# Reshaping a nanobody against a SoFic-like C-terminal domain

The target is a bacterial protein annotated as containing an adenylyltransferase SoFic-like C-terminal domain, and the binder is a nanobody of 116 residues.

Target sequence: MYLLTDVEQTARQSIELIKDMRALMQEVKQWIRIRHPKIYSQDLLNNLFRHPYTKIDFVMIDLQVLRPTASNYLRTLVANGLLRQHKLGRSNYYINHQLVALLQNANR

Starting nanobody: QLQLVESGGGLVQAGGSMRLSCAASGTDSVFGMGWHRQAPGKQRELVAKIRGERIDYDDSVKGRFTISRDNTKNTVYLQMNSLKVEDTAVYYCAAADFRDPNPLYWGQGTQVTVSS

Structure prediction before any mutation:
Amino acid sequence: MYLLTDVEQTARQSIELIKDMRALMQEVKQWIRIRHPKIYSQDLLNNLFRHPYTKIDFVMIDLQVLRPTASNYLRTLVANGLLRQHKLGRSNYYINHQLVALLQNANR
Amino acid sequence: QLQLVESGGGLVQAGGSMRLSCAASGTDSVFGMGWHRQAPGKQRELVAKIRGERIDYDDSVKGRFTISRDNTKNTVYLQMNSLKVEDTAVYYCAAADFRDPNPLYWGQGTQVTVSS
Repeated sequence: MYLLTDVEQTARQSIELIKDMRALMQEVKQWIRIRHPKIYSQDLLNNLFRHPYTKIDFVMIDLQVLRPTASNYLRTLVANGLLRQHKLGRSNYYINHQLVALLQNANR
Repeated sequence: QLQLVESGGGLVQAGGSMRLSCAASGTDSVFGMGWHRQAPGKQRELVAKIRGERIDYDDSVKGRFTISRDNTKNTVYLQMNSLKVEDTAVYYCAAADFRDPNPLYWGQGTQVTVSS
């Protein structure tokens, strides 16, 4: 009984999180397409939401672009508040803070 | 910076109806809008929220209240039907800006009083 109830409750919580992520992705998609159409691609949008952070190397691999292009995309997103840059050691991490907030609120 | 302006509210008899409005301005990246309420001596609680196509209601208002949004004006509405004395509270509009790390912005609140 309680194992099935726990699995069902976890599945429902995961479905609600996915709906929230999809809604956020759609808003971010529309904003980038209107304000910065030259950098927008579905591959970029997917990269931004694959993990709560991204890196230049992730963007280079996922979008198949060179480092200067990947860096320019991420800098543009930071300048517009869609990502927050955080340096940790020798690496820059680009945090999708709204996705982090959704994940932090998933246990509600 | 995101700003929220509520309108509506006031005094209504039990069984009556009322419509609240909230307009968002100061940003072009509004994500998620909703209503919370705070009755005297109680904590602020969610009433209804809308994120994209997802709509959620508190169980106490389900079937009586309807939330809707006009994306062209960044305005959210709360239609409140079959009002009860227990619905008496200050109603606060809330919204998020997905380009802002702050989790939620609040309006100043509007009083709804339901008399028997």

Structures and outcomes alike are computed, not measured: each effect reflects how a structure prediction model rates the interface. Numbering is sequential along each chain and follows no antibody scheme.

The starting design lies along a target helix. At one end, the binder's CDR2 arginines R51 and R54 form salt bridges with target D20, and R54 also pairs with target E16. Midway, CDR1's F31 rests against target A23, L24 and E27, while framework R69 pairs with that same glutamate. At the far end, CDR1's D28 meets target W31 and R35. CDR3 places F98 between this helix and target L82 and Q98.

Each mutant is built on, and compared with, the best design so far, called the incumbent.

## P101S

Binder P101, in CDR3, only grazes target R84 and Q98. Replacing it with serine is predicted to be advantageous, and this mutant becomes the incumbent. S101 forms a hydrogen bond with target R84. A small hydroxyl plausibly suits this polar edge, and removing the proline ring may also let the loop settle.

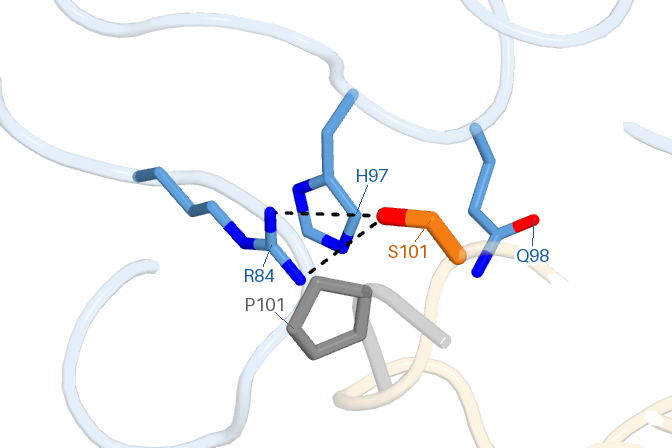
P101S beside target R84, H97 and Q98, with the old side chain gray, the new one orange and target residues blue. Each close-up shows one of several predicted models, with close polar atoms joined by dashes; a bond that most other predictions lack is treated as absent in the text.

## F31V+G52P+F98L

In the incumbent, F31 contacts target L24, E27 and Q98, the G52 backbone bonds to target E27, and F98 nestles among target E27, V28, W31 and L82. Predicted binding is far weaker with these three substitutions. V31 reaches only target E27, P52 lacks the amide hydrogen for a backbone bond, and L98 keeps only some of the old contacts. Any of these could contribute.

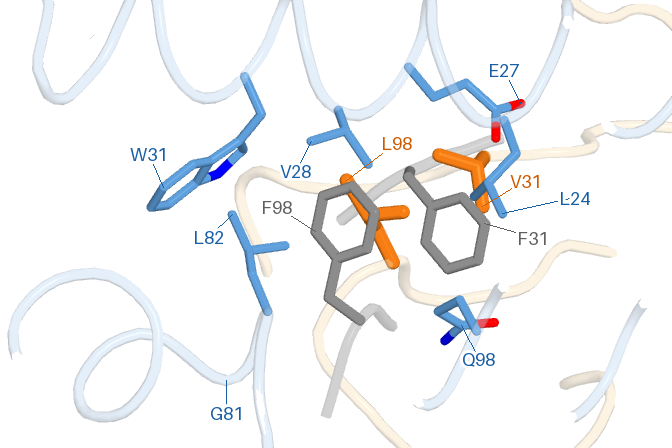
F98L and F31V among target L24, E27, V28, W31 and L82.

## R51M

CDR2's R51 forms a salt bridge with target D20. With methionine there, the mutant comes out behind in the prediction. M51 lies against target A23, L24 and E27, but in this background the added packing apparently does not repay the lost charge pair.

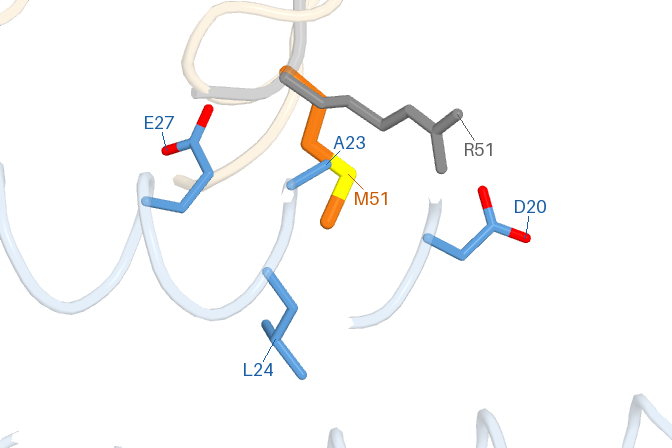
R51M with target D20, A23, L24 and E27.

## F31E

Glutamate replaces the CDR1 ring that touches target L24, E27 and Q98. The predicted effect is strongly negative, and the model cannot place the binder reliably. A likely cause is that an acid now faces a hydrophobic leucine and another acid.

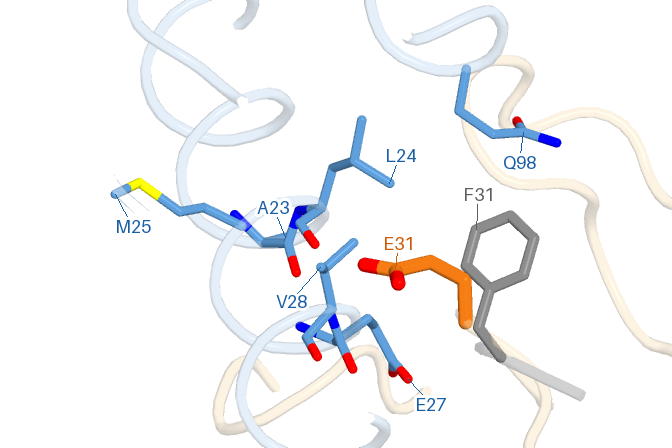
F31E laid onto the incumbent's pose, near target L24, E27 and Q98.

## E53D

Binder E53, in CDR2, leans on target Q26 and bonds to it through the backbone. Shortening it to aspartate is predicted to be tolerated, with no clear change, so the incumbent stays. D53 hardly reaches target Q26, which suggests that this contact contributes little.

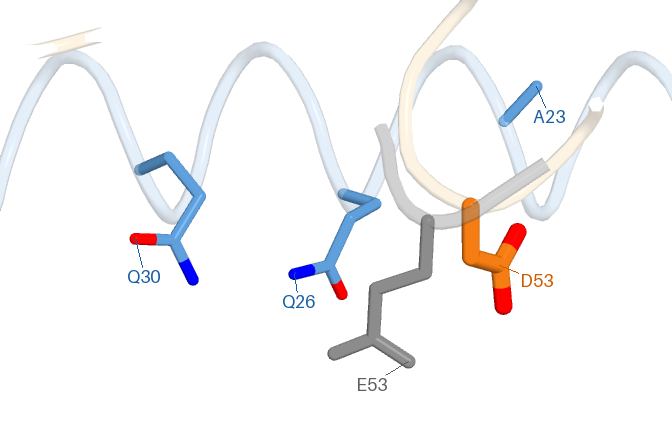
E53D near target A23, Q26 and Q30.

## D28K+R99W+S101F

The binder's D28 backbone bonds to target W31. In CDR3, R99 engages target A79, N80 and R84, and S101 also bonds to R84. This mutant is expected to be a much weaker binder. No dependable pose emerges, so the charge reversal cannot be separated from the two bulky aromatics.

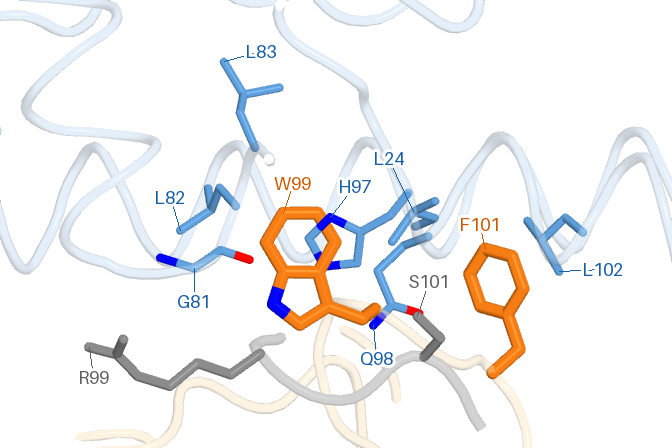
R99W and S101F overlaid on the incumbent's pose, near target G81, L82, H97 and Q98.

## F31P

Proline takes the place of the CDR1 phenylalanine lying on target L24, E27 and Q98. The substitution is predicted to be severely damaging, and the binder's position becomes uncertain. Proline removes both the broad aromatic surface and a backbone amide hydrogen, so packing and loop shape may suffer together.

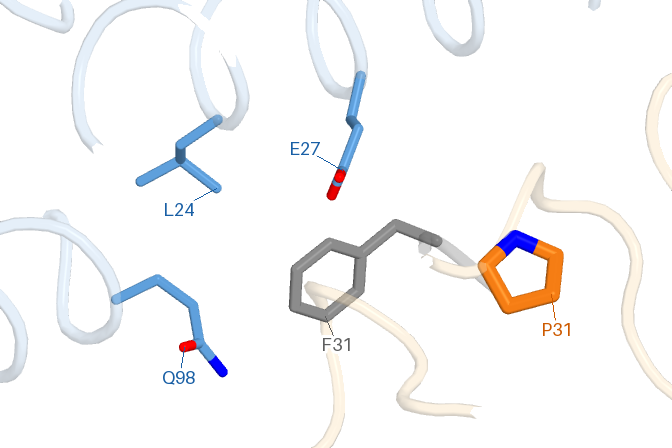
F31P with target L24, E27 and Q98.

## E53D+F98R+S101Y

Binder E53 touches target Q26, F98 occupies the pocket lined by target V28, W31 and L82, and S101 bonds to target R84. The mutant falls far behind in the prediction, without a convincing pose. Since E53D alone changes little, suspicion falls on the CDR3 pair. Burying arginine's charge would be costly, though the tyrosine may contribute too.

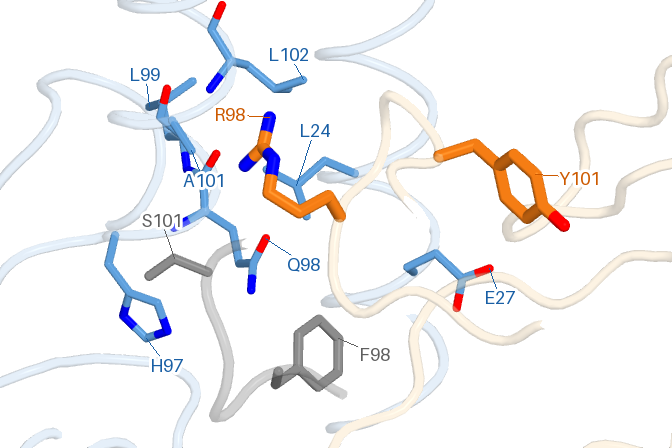
F98R and S101Y laid onto the incumbent's pose, near target L24, E27, H97 and Q98.

## R54I+F98M+S101Q

Binder R54 pairs with target E16 and D20, while F98 fills the hydrophobic pocket and S101 bonds to target R84. Together, the substitutions have a negative predicted effect. M98 preserves the pocket contacts and Q101 finds target H97 and A101, but I54 trades its salt bridges for packing against target K19, R22 and A23. That trade is a plausible cost, although it is not tested alone.

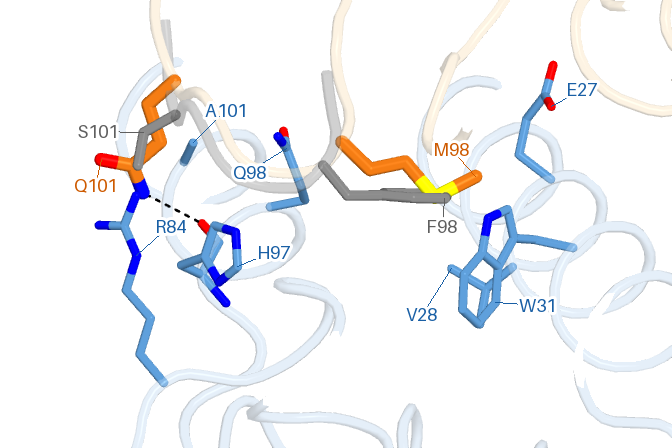
F98M and S101Q with target V28, W31, R84, H97 and A101.

## F98Y

Tyrosine adds a hydroxyl to the CDR3 ring that sits among target E27, V28, W31 and L82. Predicted binding is much weaker, and the model settles on no trustworthy arrangement. The pocket may offer neither room nor a hydrogen-bond partner for a polar tip.

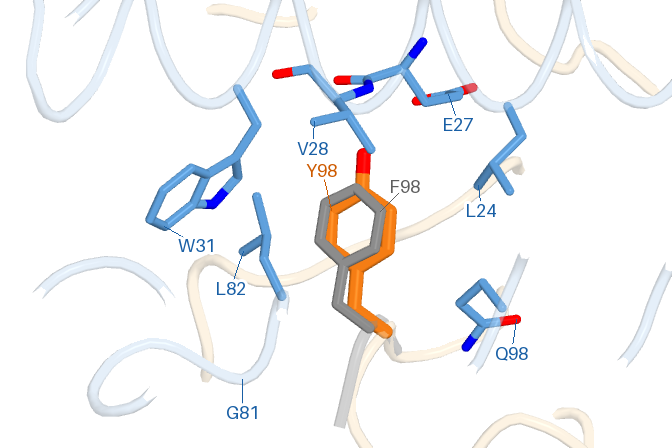
F98Y among target L24, E27, V28, W31 and L82.

## D100S

CDR3's D100 bonds to target Q98 through its backbone. Serine comes out about level in the prediction and is not carried forward. S100 has no consistent contact with the target, so neither the acid nor that bond seems essential here.

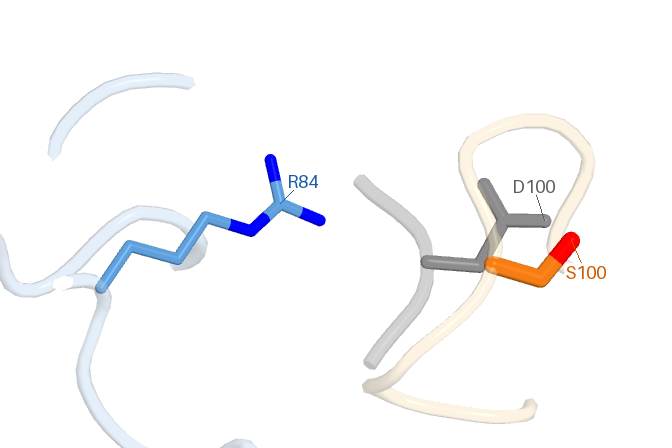
D100S near target R84.

## F98I

Besides filling the pocket, binder F98 makes backbone hydrogen bonds to target H97 and Q98. The isoleucine mutant is expected to be a stronger binder and becomes the incumbent, retaining P101S.

I98 loses those bonds but still touches target E27, V28, W31 and L82. The pose shifts, bringing binder K49 into a salt bridge with target D20 and binder F31 onto target A23. The gain may come from this reseating as much as from the branched side chain's fit.

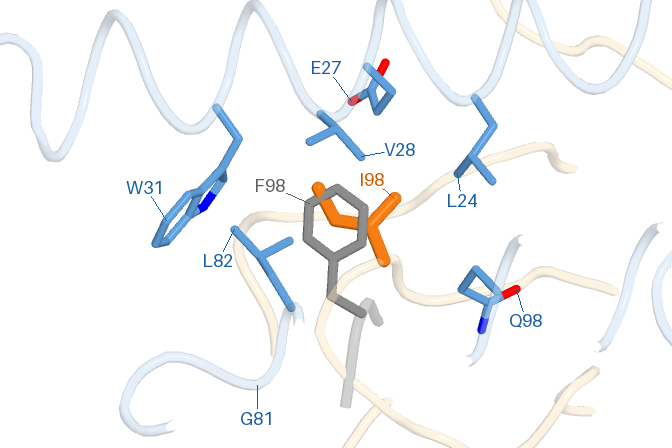
F98I with target E27, V28, W31, L82 and Q98.

## S29G

S29, in CDR1, merely brushes target W31. Glycine here is predicted to be highly damaging. G29 is just as peripheral, yet the pose shifts and binder K49 loses target D20. The local contacts do not explain the drop, though glycine's flexibility might unsettle the loop.

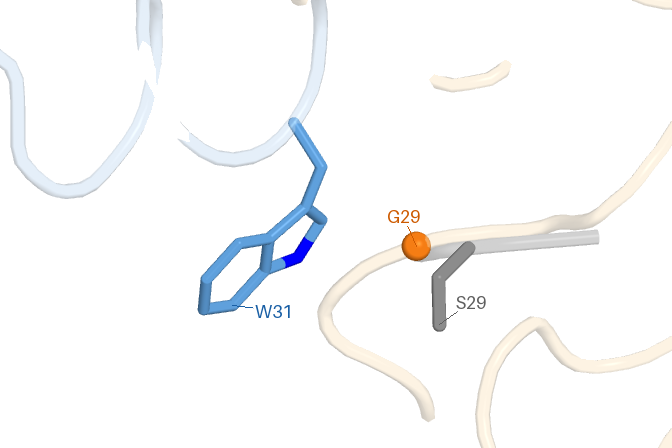
S29G beside target W31.

## A96R

CDR3's small A96 makes only glancing contact with target Q98. Arginine puts the mutant far behind in the prediction. R96 scarcely reaches target N105, while the binder loses its K49 salt bridge and CDR3 backbone bonds to target H97 and Q98. In this background, the long side chain seems to disturb its neighbors without finding a partner.

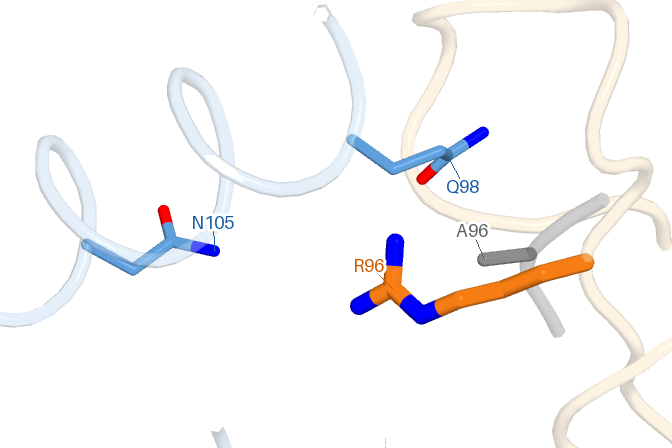
A96R with target Q98 and N105.

## R51M+D97T+I98F

Binder R51 now engages target D20 and the backbone of target N107, the D97 backbone bonds to target Q98, and I98 holds the pocket. Predicted binding is weaker for this combination. M51 meets target A23, L24 and E27, T97 keeps the backbone bond, and F98 recovers its earlier ones. The pose shifts, and target D20 loses both binder R51 and K49 as partners, perhaps without enough compensation.

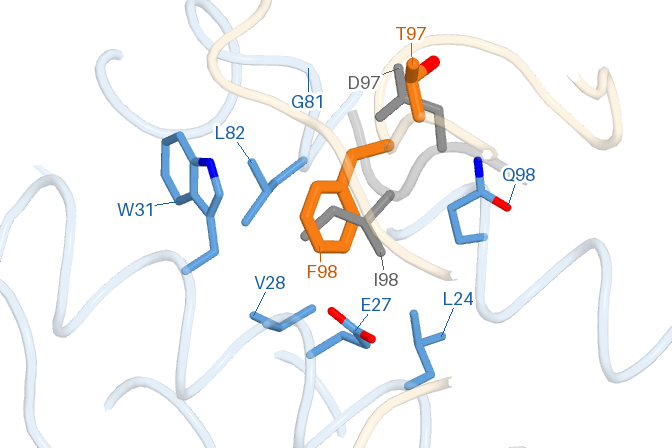
I98F and D97T near target E27, V28, W31, L82 and Q98.

## D97T

Here threonine alone replaces D97, the CDR3 residue whose backbone bonds to target Q98. The predicted effect is large and negative. That bond survives, but the binder's K49 salt bridge disappears, along with CDR3 contacts to target N80 and H97. The aspartate may help shape the loop.

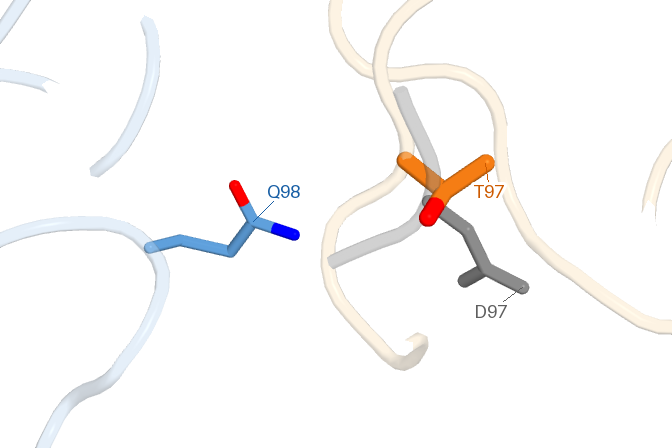
D97T beside target Q98.

## R51D

This substitution reverses the charge of the CDR2 arginine that pairs with target D20 and reaches target N107. The mutant is expected to be a far weaker binder, with no reliable placement on the target. Repulsion from target D20 is a likely reason, and aspartate cannot offer methionine's nonpolar packing in exchange.

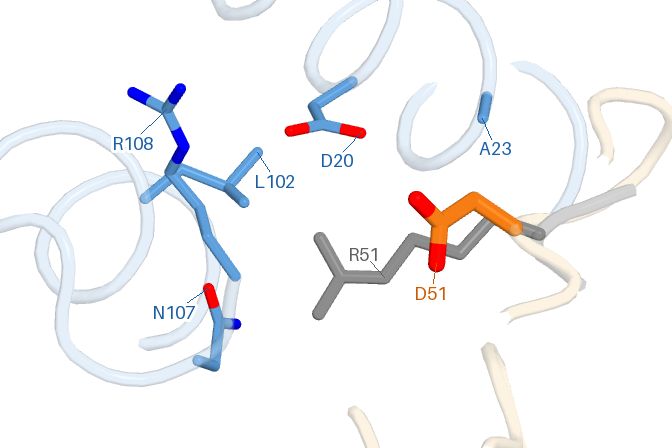
R51D overlaid on the incumbent's pose, near target D20, A23 and N107.

## R51M+A96R+I98F

In the incumbent, R51 pairs with target D20, A96 skims target Q98, and I98 sits in the pocket. This mutant comes out ahead in the prediction and becomes the incumbent. The pose shifts: M51 rests on target A23, L24 and E27, F98 regains backbone bonds to target H97 and Q98, and R96 forms a hydrogen bond with target Q98.

Only A96R distinguishes this sequence from the earlier R51M mutant, which fell behind. Arginine therefore appears helpful alongside M51 and F98, though damaging alongside R51 and I98, perhaps because this pose gives it a partner.

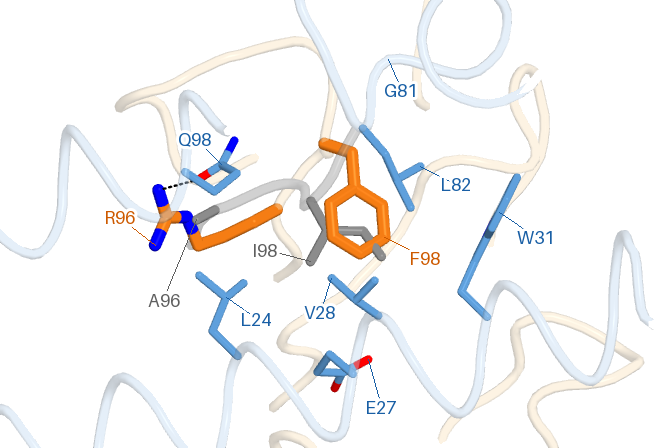
I98F and A96R with target E27, V28, W31, L82 and Q98.

## G52N+R54K+S101Y

The binder's G52 backbone bonds to target E27, R54 pairs with target E16 and D20, and S101 now sits loosely near target R84 and H97. The combination is predicted to be damaging, so the incumbent stands. N52 bonds to target E27, K54 keeps the salt bridges, and Y101 leans on target R84 and H97. However, the pose shifts, pulling binder F31 off target Q98 and binder M51 off target L24, which may outweigh the gains.

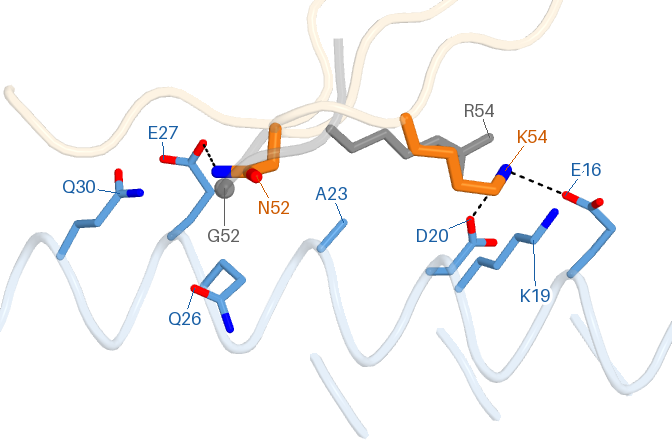
R54K and G52N with target E16, K19, D20, A23 and E27.

## What this target wants from a binder

The best design overall carries R51M+A96R+P101S, with position 98 back at phenylalanine. Its predicted binding is far stronger than the starting design's, and its interface is modelled with confidence.

Final nanobody: QLQLVESGGGLVQAGGSMRLSCAASGTDSVFGMGWHRQAPGKQRELVAKIMGERIDYDDSVKGRFTISRDNTKNTVYLQMNSLKVEDTAVYYCAARDFRDSNPLYWGQGTQVTVSS

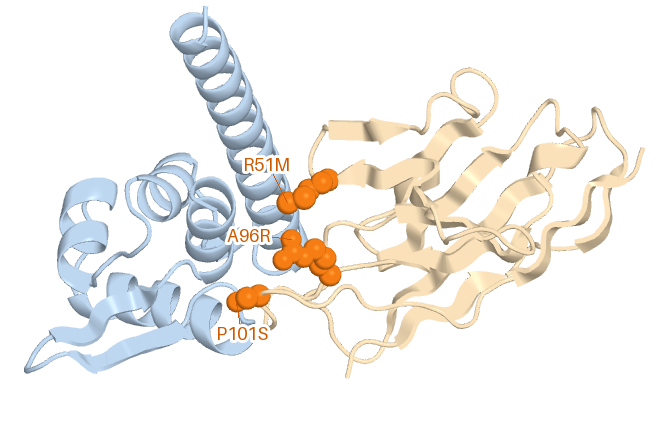
The final complex, with the target pale blue, the binder pale orange and the side chains that differ from the start as orange spheres.

The predictions favor a hydrophobic center. Binder position 98 does well with phenylalanine or isoleucine against target V28, W31 and L82, and position 31 does best with its phenylalanine on the neighboring helix surface.

Around that center, the favored design is polar. Binder R54 pairs with target E16 and D20, binder R69 and the G52 backbone hold target E27, and serine is preferred over proline at binder position 101. Positions 51, 96 and 98 are best chosen together: R51 and A96 work with I98, while M51, R96 and F98 do better still.

The predictions leave some latitude at binder positions 53 and 100, but favor keeping S29 and D97 despite their sparse side-chain contacts. They argue against acids at binder positions 31 and 51, which face acidic target residues, against proline at 31, and against a polar tip in the pocket at 98.